# An antibody Fv against a helix-turn-helix regulator

A polar protein surface poses a particular problem for a binder: its charges, hydroxyls and backbone groups are already well served by water, so any that become buried need a suitable new partner. The site considered here, on a helix-turn-helix transcriptional regulator from Lactobacillales, presents arginines and threonines on helices, flanked by loops with exposed backbone.

The target sequence is: MNKYRVAELRKKRGWTQEVLAEKANITVRTIQRIENGTDVSLDTLASISNALLVPVSELFERIDEEAKEVEIMDMSKTAYSTEI

The starting Fv is: VH: EVQLQESGPSLVKPSQTLSLTCSVTGDSITNNDWSWIRKFPGNKLEYMGYISDNGNTYYHPSLKSRISITRDTSKNQYYLQLNSVTTEDTATYYCASDSGDVWGAGTTVTVSS VL: DIVLTQSPATLSVTPGDSVSLSCRASQSVDSDLHWYQQKSHESPRLLIKYANELNSGIPSRFSGSGSGTDFTLSINSVETEDFGMYFCQQVYFQPLTFGGGTKLEIK

Predicted structure:
Amino acid sequence: MNKYRVAELRKKRGWTQEVLAEKANITVRTIQRIENGTDVSLDTLASISNALLVPVSELFERIDEEAKEVEIMDMSKTAYSTEI
Amino acid sequence: EVQLQESGPSLVKPSQTLSLTCSVTGDSITNNDWSWIRKFPGNKLEYMGYISDNGNTYYHPSLKSRISITRDTSKNQYYLQLNSVTTEDTATYYCASDSGDVWGAGTTVTVSS
Amino acid sequence: DIVLTQSPATLSVTPGDSVSLSCRASQSVDSDLHWYQQKSHESPRLLIKYANELNSGIPSRFSGSGSGTDFTLSINSVETEDFGMYFCQQVYFQPLTFGGGTKLEIK
Repeated sequence: MNKYRVAELRKKRGWTQEVLAEKANITVRTIQRIENGTDVSLDTLASISNALLVPVSELFERIDEEAKEVEIMDMSKTAYSTEI
Repeated sequence: EVQLQESGPSLVKPSQTLSLTCSVTGDSITNNDWSWIRKFPGNKLEYMGYISDNGNTYYHPSLKSRISITRDTSKNQYYLQLNSVTTEDTATYYCASDSGDVWGAGTTVTVSS
Repeated sequence: DIVLTQSPATLSVTPGDSVSLSCRASQSVDSDLHWYQQKSHESPRLLIKYANELNSGIPSRFSGSGSGTDFTLSINSVETEDFGMYFCQQVYFQPLTFGGGTKLEIK
């Protein structure tokens, strides 16, 4: 079951579902179904992420964000991902 | 039970305005999105546009300069106005819920001089 | 505008046959495709919504499948009341568009 942050990201911009639908070139009905949890194709998620100007990865619900943000960086050699 | 019924003229002259009414019974028009669809001779269906539950509209780009969809919530009716008609606008016109669940019976409009 | 190509244009069958009707979209519409039946002198009747969801009150002999660009309406054991026109409609892109239809007729 997919959890999408579409409604959250849309509201943060002050957009109605109609505005997002127009920007994504998708019907309002499809946006409504996505925000109610309907599974959609990766291509549809890409269209929405492009309209929101975020990577597709940002559309998914974040779980354990602190555990996932640690990565290895060339300067510090500190991992930003999975190590912590 | 939701029911839709189209009404309006069956004959319109070229260059005139086609005006149709959809009367909705069994629910308030503020509870749904409502569309107009037409079927041309030869069985081609064309989605013309809708009016939403809060009064916002969408129009097919090819009709945008000449179409208007409006409503009167006190009469529970919504309307189609198509300006500057030609013989190519001859069709059967349907009102329908935008979901496609409920359709009117259709009204045939002929555009002829 | 998204073009929906329905095939065959006409399908002649005997009651009791099982049939499949094709709808092909010019680009992906995800699963946002509806199927309608229209009999002579009647308004369209919604059979299948969103590719595979059977509409309330529609007999279970009707089913839909597919996603993206290729969609199928299946009728298991055609009954005499099933003859008429069948249209697909995409509800993914504005403007919404219909296919040209398939006529199901008695052989």

All structures and binding outcomes below are computational predictions, and none has been measured. Binder residues carry HC or LC, for the heavy or light chain, and are numbered sequentially along each chain; residues without a prefix belong to the target. Each round changes the parent, meaning the best design up to that point.

At the outset, HC D33 and LC E53 form salt bridges with R29 and R33, respectively. CDR-L1 hydrogen-bonds to T30, S41 and T44, while CDR-L3 lies along the loop from N25 to T27.

## The polar contacts of the CDR loops

In round 1, the binder with HC N54→D + LC D30→S is predicted to bind much less avidly than the parent. LC D30 normally rests against S41 and hydrogen-bonds to that residue, including its backbone, and to T44. Serine is shorter and uncharged, while the new aspartate in CDR-H2 replaces an asparagine that grazes the acidic E18. Lost hydrogen bonds and charge repulsion are both plausible causes, but the variant has no reliable bound structure in which to check them.

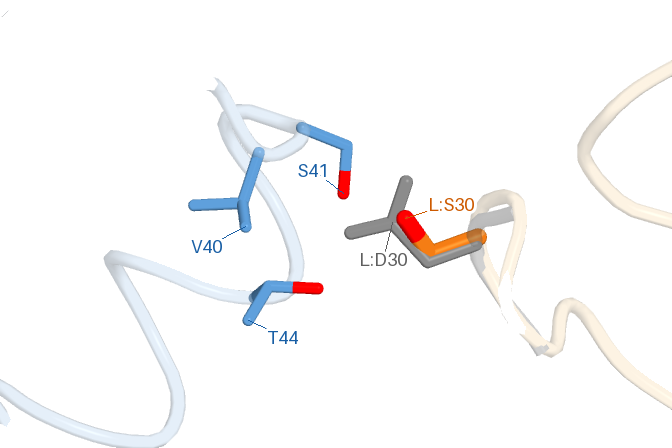
LC D30→S, with the variant overlaid on the parent's pose near V40, S41 and T44; in the close-ups, old side chains are gray, new ones orange and target residues blue. Only one of the repeated predictions is pictured each time, with dashes for its possible hydrogen bonds; only those that persist from model to model count as bonds in the text.

Applied to the parent in round 2, HC T30→I + LC V91→G strongly disfavors predicted binding. HC T30, in CDR-H1, has no lasting contact with the target, whereas LC V91 hydrogen-bonds to T27 through its backbone. Glycine keeps those backbone atoms but may leave CDR-L3 too flexible to present them. The complex becomes uncertain, and a contribution from the isoleucine cannot be excluded.

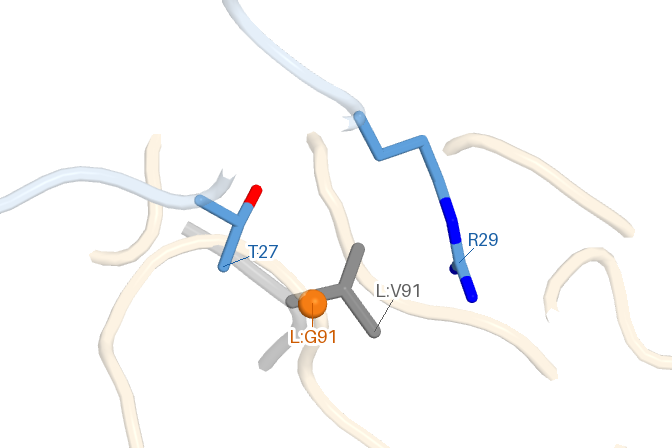
LC V91→G, shown with T27 and R29.

According to the structural model, HC D33→W + LC E53→K in round 3 greatly decreases binding. Both arginines lose a salt-bridge partner: R29 is offered a bulky indole from CDR-H1, and R33 a like charge from CDR-L2. No convincing binding mode emerges, consistent with a need for acidic groups opposite this helix.

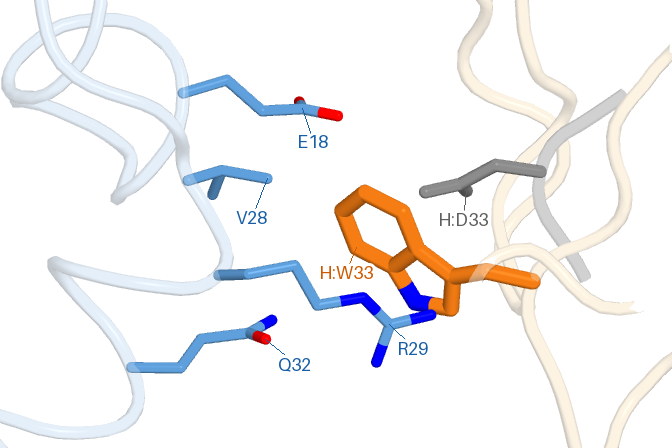
HC D33→W, shown with E18, V28, R29 and Q32.

Round 4 brings LC D30→S + LC Y92→F, which is expected to worsen binding considerably. LC Y92 fits against I26, T30 and T44, makes a backbone-to-backbone hydrogen bond with T27, and also hydrogen-bonds to T44. Phenylalanine retains the ring but lacks the hydroxyl, so together the changes probably deprive T44 of its polar partners. The model cannot place this variant with confidence.

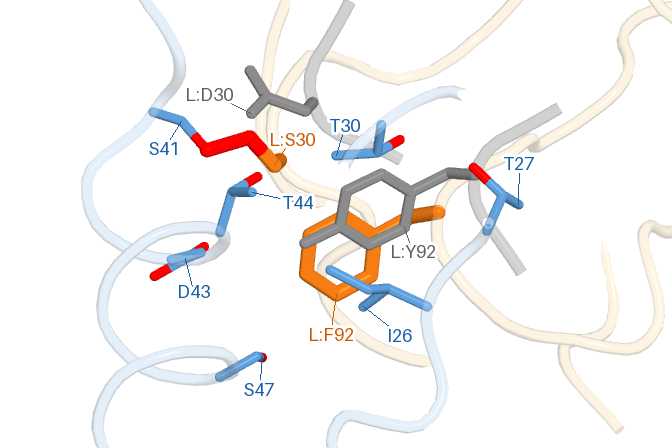
LC Y92→F + LC D30→S, shown with I26, T27, T30, S41, D43, T44 and S47.

In round 5, LC D32→N makes predicted binding far weaker. The parent's aspartate, in CDR-L1, hydrogen-bonds to T30, and with asparagine no dependable complex is found. Because the change is made alone and nearly preserves shape, it suggests that the carboxylate itself matters, as a strong hydrogen-bond acceptor or as a negative charge facing a basic helix.

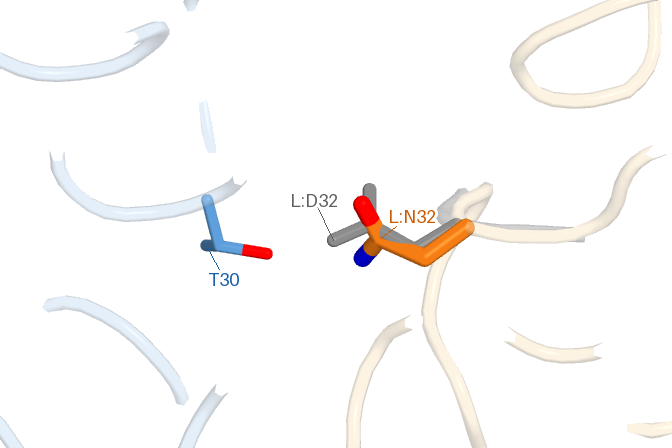
LC D32→N, shown with T30.

## CDR-L3 and the neighbors of the arginines

The binder with LC F93→Q, in round 6, is predicted to bind much more avidly than the parent. Phenylalanine merely lies against N25. Glutamine keeps that contact and adds a hydrogen bond to the N25 backbone, although neighboring LC Q94 loses its contact with T27. The likely explanation is that an amide can satisfy exposed loop backbone in a way that a phenyl ring cannot. This variant becomes the parent.

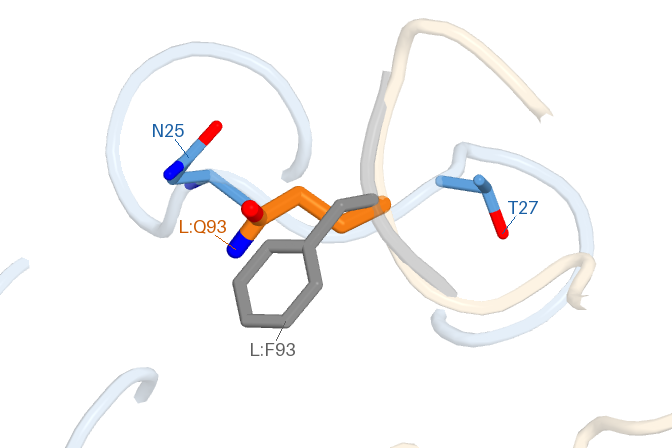
LC F93→Q, shown with N25 and T27.

In round 7, HC S99→P + LC Y50→F strongly disfavors binding in the model. Proline in CDR-H3 brushes R29 just as serine does, and phenylalanine in CDR-L2 lies against R33 just as tyrosine does. The contacts therefore do not explain the loss. Proline may constrain its loop, or the tyrosine hydroxyl may have a supporting role.

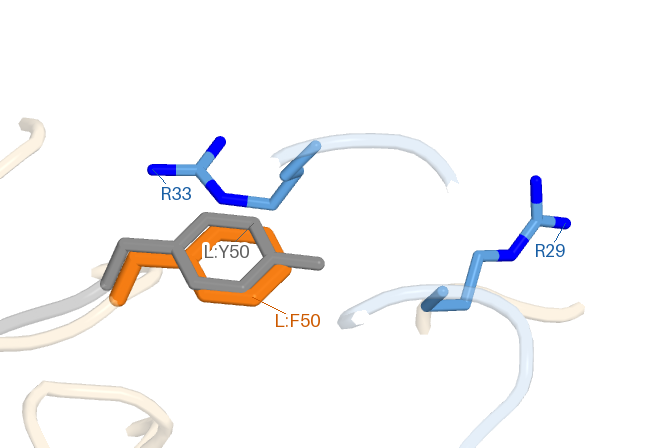
LC Y50→F, shown with R29 and R33.

According to the prediction for round 8, LC L96→G sharply decreases binding. The leucine makes only marginal contact with T27, and glycine has no persistent contact at all. Elsewhere, LC Q94 returns to T27 and LC D30 no longer nestles against S41. So large an effect from so peripheral a contact suggests that the leucine supports the shape of CDR-L3 or its seating against the heavy chain.

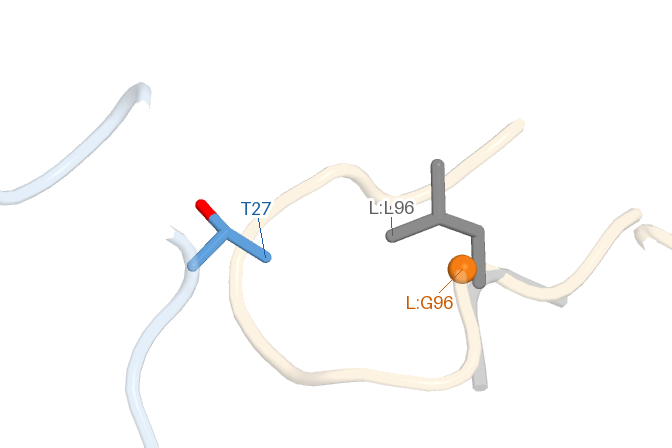
LC L96→G, shown with T27.

## CDR-L1 and the margins of the site

Consider round 9, in which HC S99→T + LC D30→F is expected to worsen binding greatly. In this parent, LC D30 lies against V40 and S41 while hydrogen-bonding to S41 and T44. Phenylalanine could cover a valine, but its ring cannot replace those polar bonds. Threonine meanwhile adds a branch at a position that skims R29. The bound arrangement is unresolved, as is each change's share of the loss.

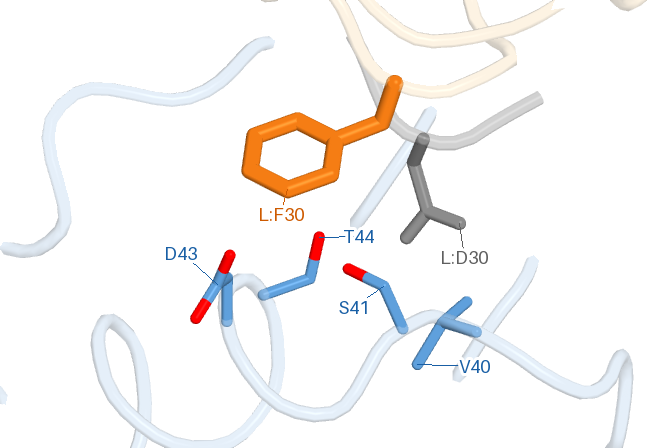
LC D30→F, shown with V40, S41, D43 and T44.

In round 10, HC N56→D + LC D30→G makes computed binding much weaker. Glycine removes the side chain that serves S41 and T44, and the CDR-H2 change puts an acid where asparagine lightly touches E18. As in round 1, the pair may combine lost bonds with repulsion, and it yields no trustworthy complex.

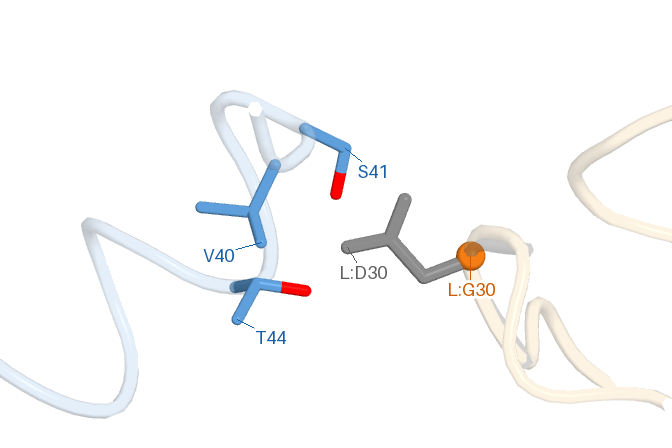
LC D30→G, with the variant overlaid on the parent's pose near V40, S41 and T44.

The binder with LC N55→Q, in round 11, is predicted to bind about as avidly as the parent. Neither amide keeps in contact with the target from this CDR-L2 position, so the extra methylene presumably has little to affect. The change is not carried forward.

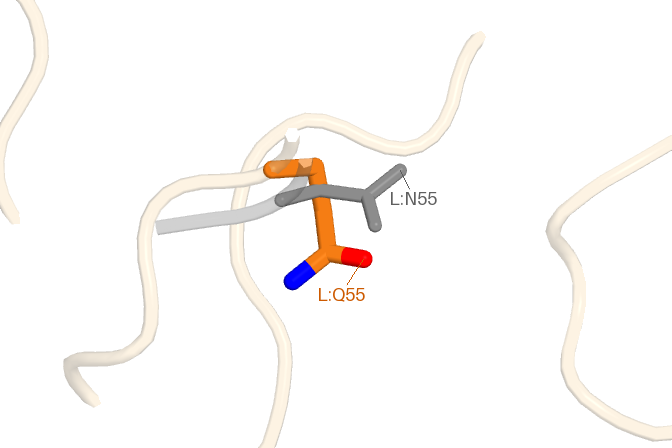
LC N55→Q, with no target residue near enough to be drawn.

Applied in round 12, HC N56→T + LC E53→L heavily disfavors predicted binding, and the position of the Fv becomes uncertain. Threonine alters a glancing contact with E18, while leucine removes the carboxylate paired with R33. The lost salt bridge is the more obvious suspect, since nothing replaces its charge, but it is not tested alone.

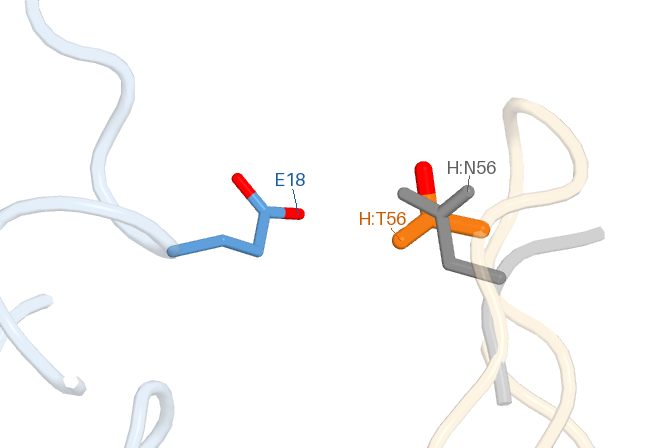
HC N56→T, shown with E18.

The model indicates that HC S99→N + LC D30→S, in round 13, markedly decreases binding. Asparagine offers R29 a larger but still neutral neighbor, and serine again shortens the group that reaches S41 and T44. No credible complex results. Since every pair containing LC D30→S has fared similarly, this says little about the asparagine.

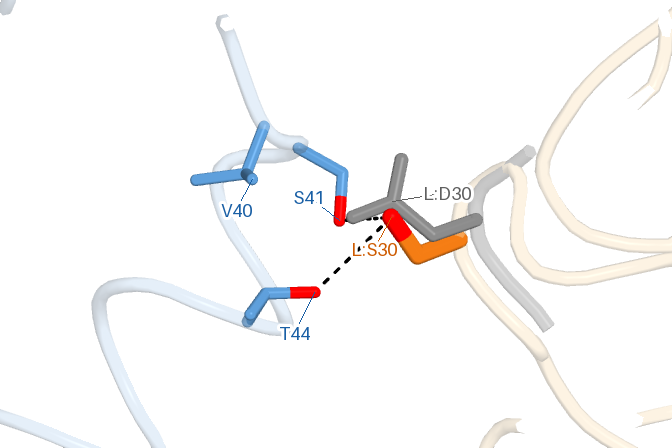
LC D30→S, shown with V40, S41 and T44.

Round 14 pairs HC D98→A + LC D30→S, which is expected to worsen binding severely. In this parent HC D98, in CDR-H3, forms a salt bridge with R29, and alanine offers neither charge nor much surface in its place. With the carboxylate at S41 and T44 also gone, separate parts of the interface are probably weakened at once, and the model settles on no clear placement.

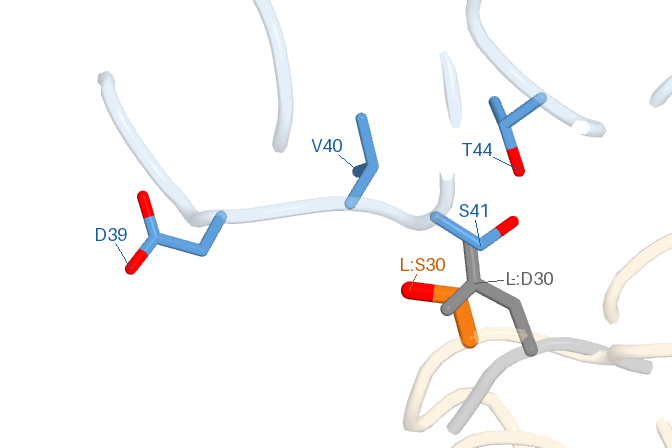
LC D30→S, shown with D39, V40, S41 and T44.

## The helix bearing R29, T30 and R33

In round 15, LC D32→S + LC Y50→F makes predicted binding far weaker, leaving no well-defined complex. Serine removes the carboxylate that bonds to T30, and phenylalanine removes the hydroxyl from the ring beside R33. In light of round 5, losing the acid could be sufficient, so the role of the hydroxyl remains open.

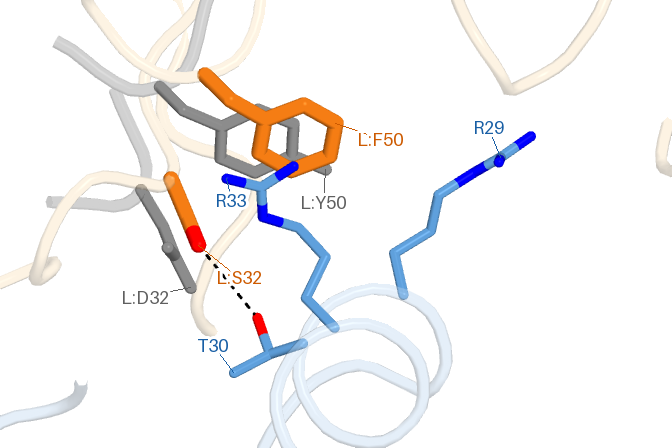
LC D32→S + LC Y50→F, shown with R29, T30 and R33.

The binder with HC D98→Y + HC S99→D, in round 16, is predicted to bind more avidly than the parent. The salt bridge to R29 moves from HC position 98 to 99, where serine made only slight contact, and the new tyrosine lies against the arginine. Aromatic rings suit arginine's flat guanidinium group and aliphatic stem, so the pair plausibly adds packing without sacrificing charge. Neither change can be credited separately, and both pass into the new parent.

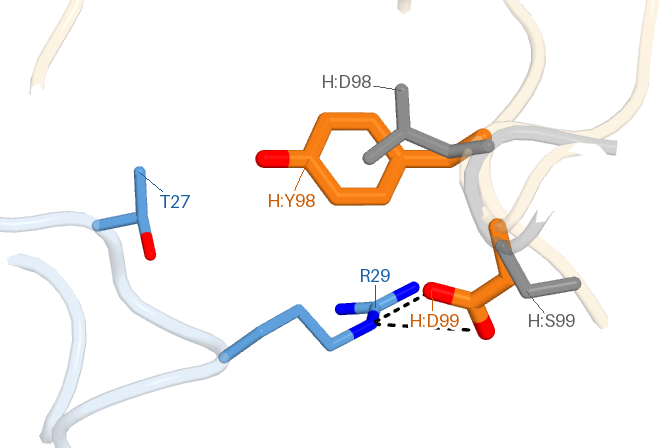
HC D98→Y + HC S99→D, shown with T27 and R29.

Applied in round 17, LC D32→E + LC V91→E favors predicted binding. The longer LC E32 keeps the hydrogen bond to T30, now also presses against that residue, and reaches R33 to form a salt bridge. LC E91 preserves the backbone bond to T27 and adds contact with R29. In exchange, the salt bridges from HC D99 to R29 and from LC E53 to R33 disappear. The joint gain may therefore reflect closer packing and better-placed charge. Both changes are kept.

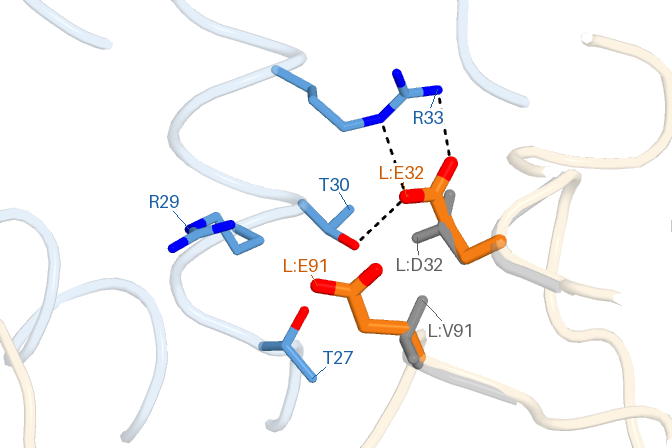
LC D32→E + LC V91→E, shown with T27, R29, T30 and R33.

## What the target asks of a binder

The best design overall is that of round 17, which carries HC D98→Y + HC S99→D + LC D32→E + LC V91→E + LC F93→Q. Its modelled interface is confident, and it is predicted to bind far better than the starting Fv.

Its sequence is: VH: EVQLQESGPSLVKPSQTLSLTCSVTGDSITNNDWSWIRKFPGNKLEYMGYISDNGNTYYHPSLKSRISITRDTSKNQYYLQLNSVTTEDTATYYCASYDGDVWGAGTTVTVSS VL: DIVLTQSPATLSVTPGDSVSLSCRASQSVDSELHWYQQKSHESPRLLIKYANELNSGIPSRFSGSGSGTDFTLSINSVETEDFGMYFCQQEYQQPLTFGGGTKLEIK

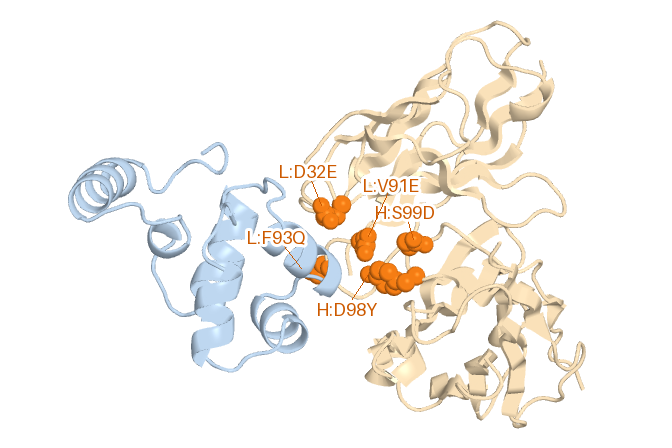
The whole final complex, with the target pale blue, the binder pale orange and side chains that differ from the start as orange spheres.

The predictions favor surrounding each arginine with both an acid and an aromatic ring: HC D33 and HC Y98 for R29, with LC E91 alongside, and LC E32 and LC Y50 for R33. The acid's position can shift, but every variant that reduces the negative charge opposite these arginines fares badly. LC position 32, which also serves T30, appears to need a carboxylate, for which even the matching amide is a poor substitute.

Along the loops, the predictions favor precise hydrogen bonding. Glutamine at LC position 93 reaches the N25 backbone, the main chain of LC E91 and LC Y92 engages T27, and the ring of LC Y92 covers I26, T30 and T44. Aspartate at LC position 30 serves S41 and T44; every replacement accompanies a large predicted loss, though always with a second change.

The clearest things to avoid are neutralizing LC position 32, leaving a purely nonpolar ring against N25, and reducing LC L96 to glycine. On the weaker evidence of paired changes, the predictions also discourage glycine at LC position 91, proline at HC position 99, new acids near E18, and removing the hydroxyl from LC Y50 or LC Y92.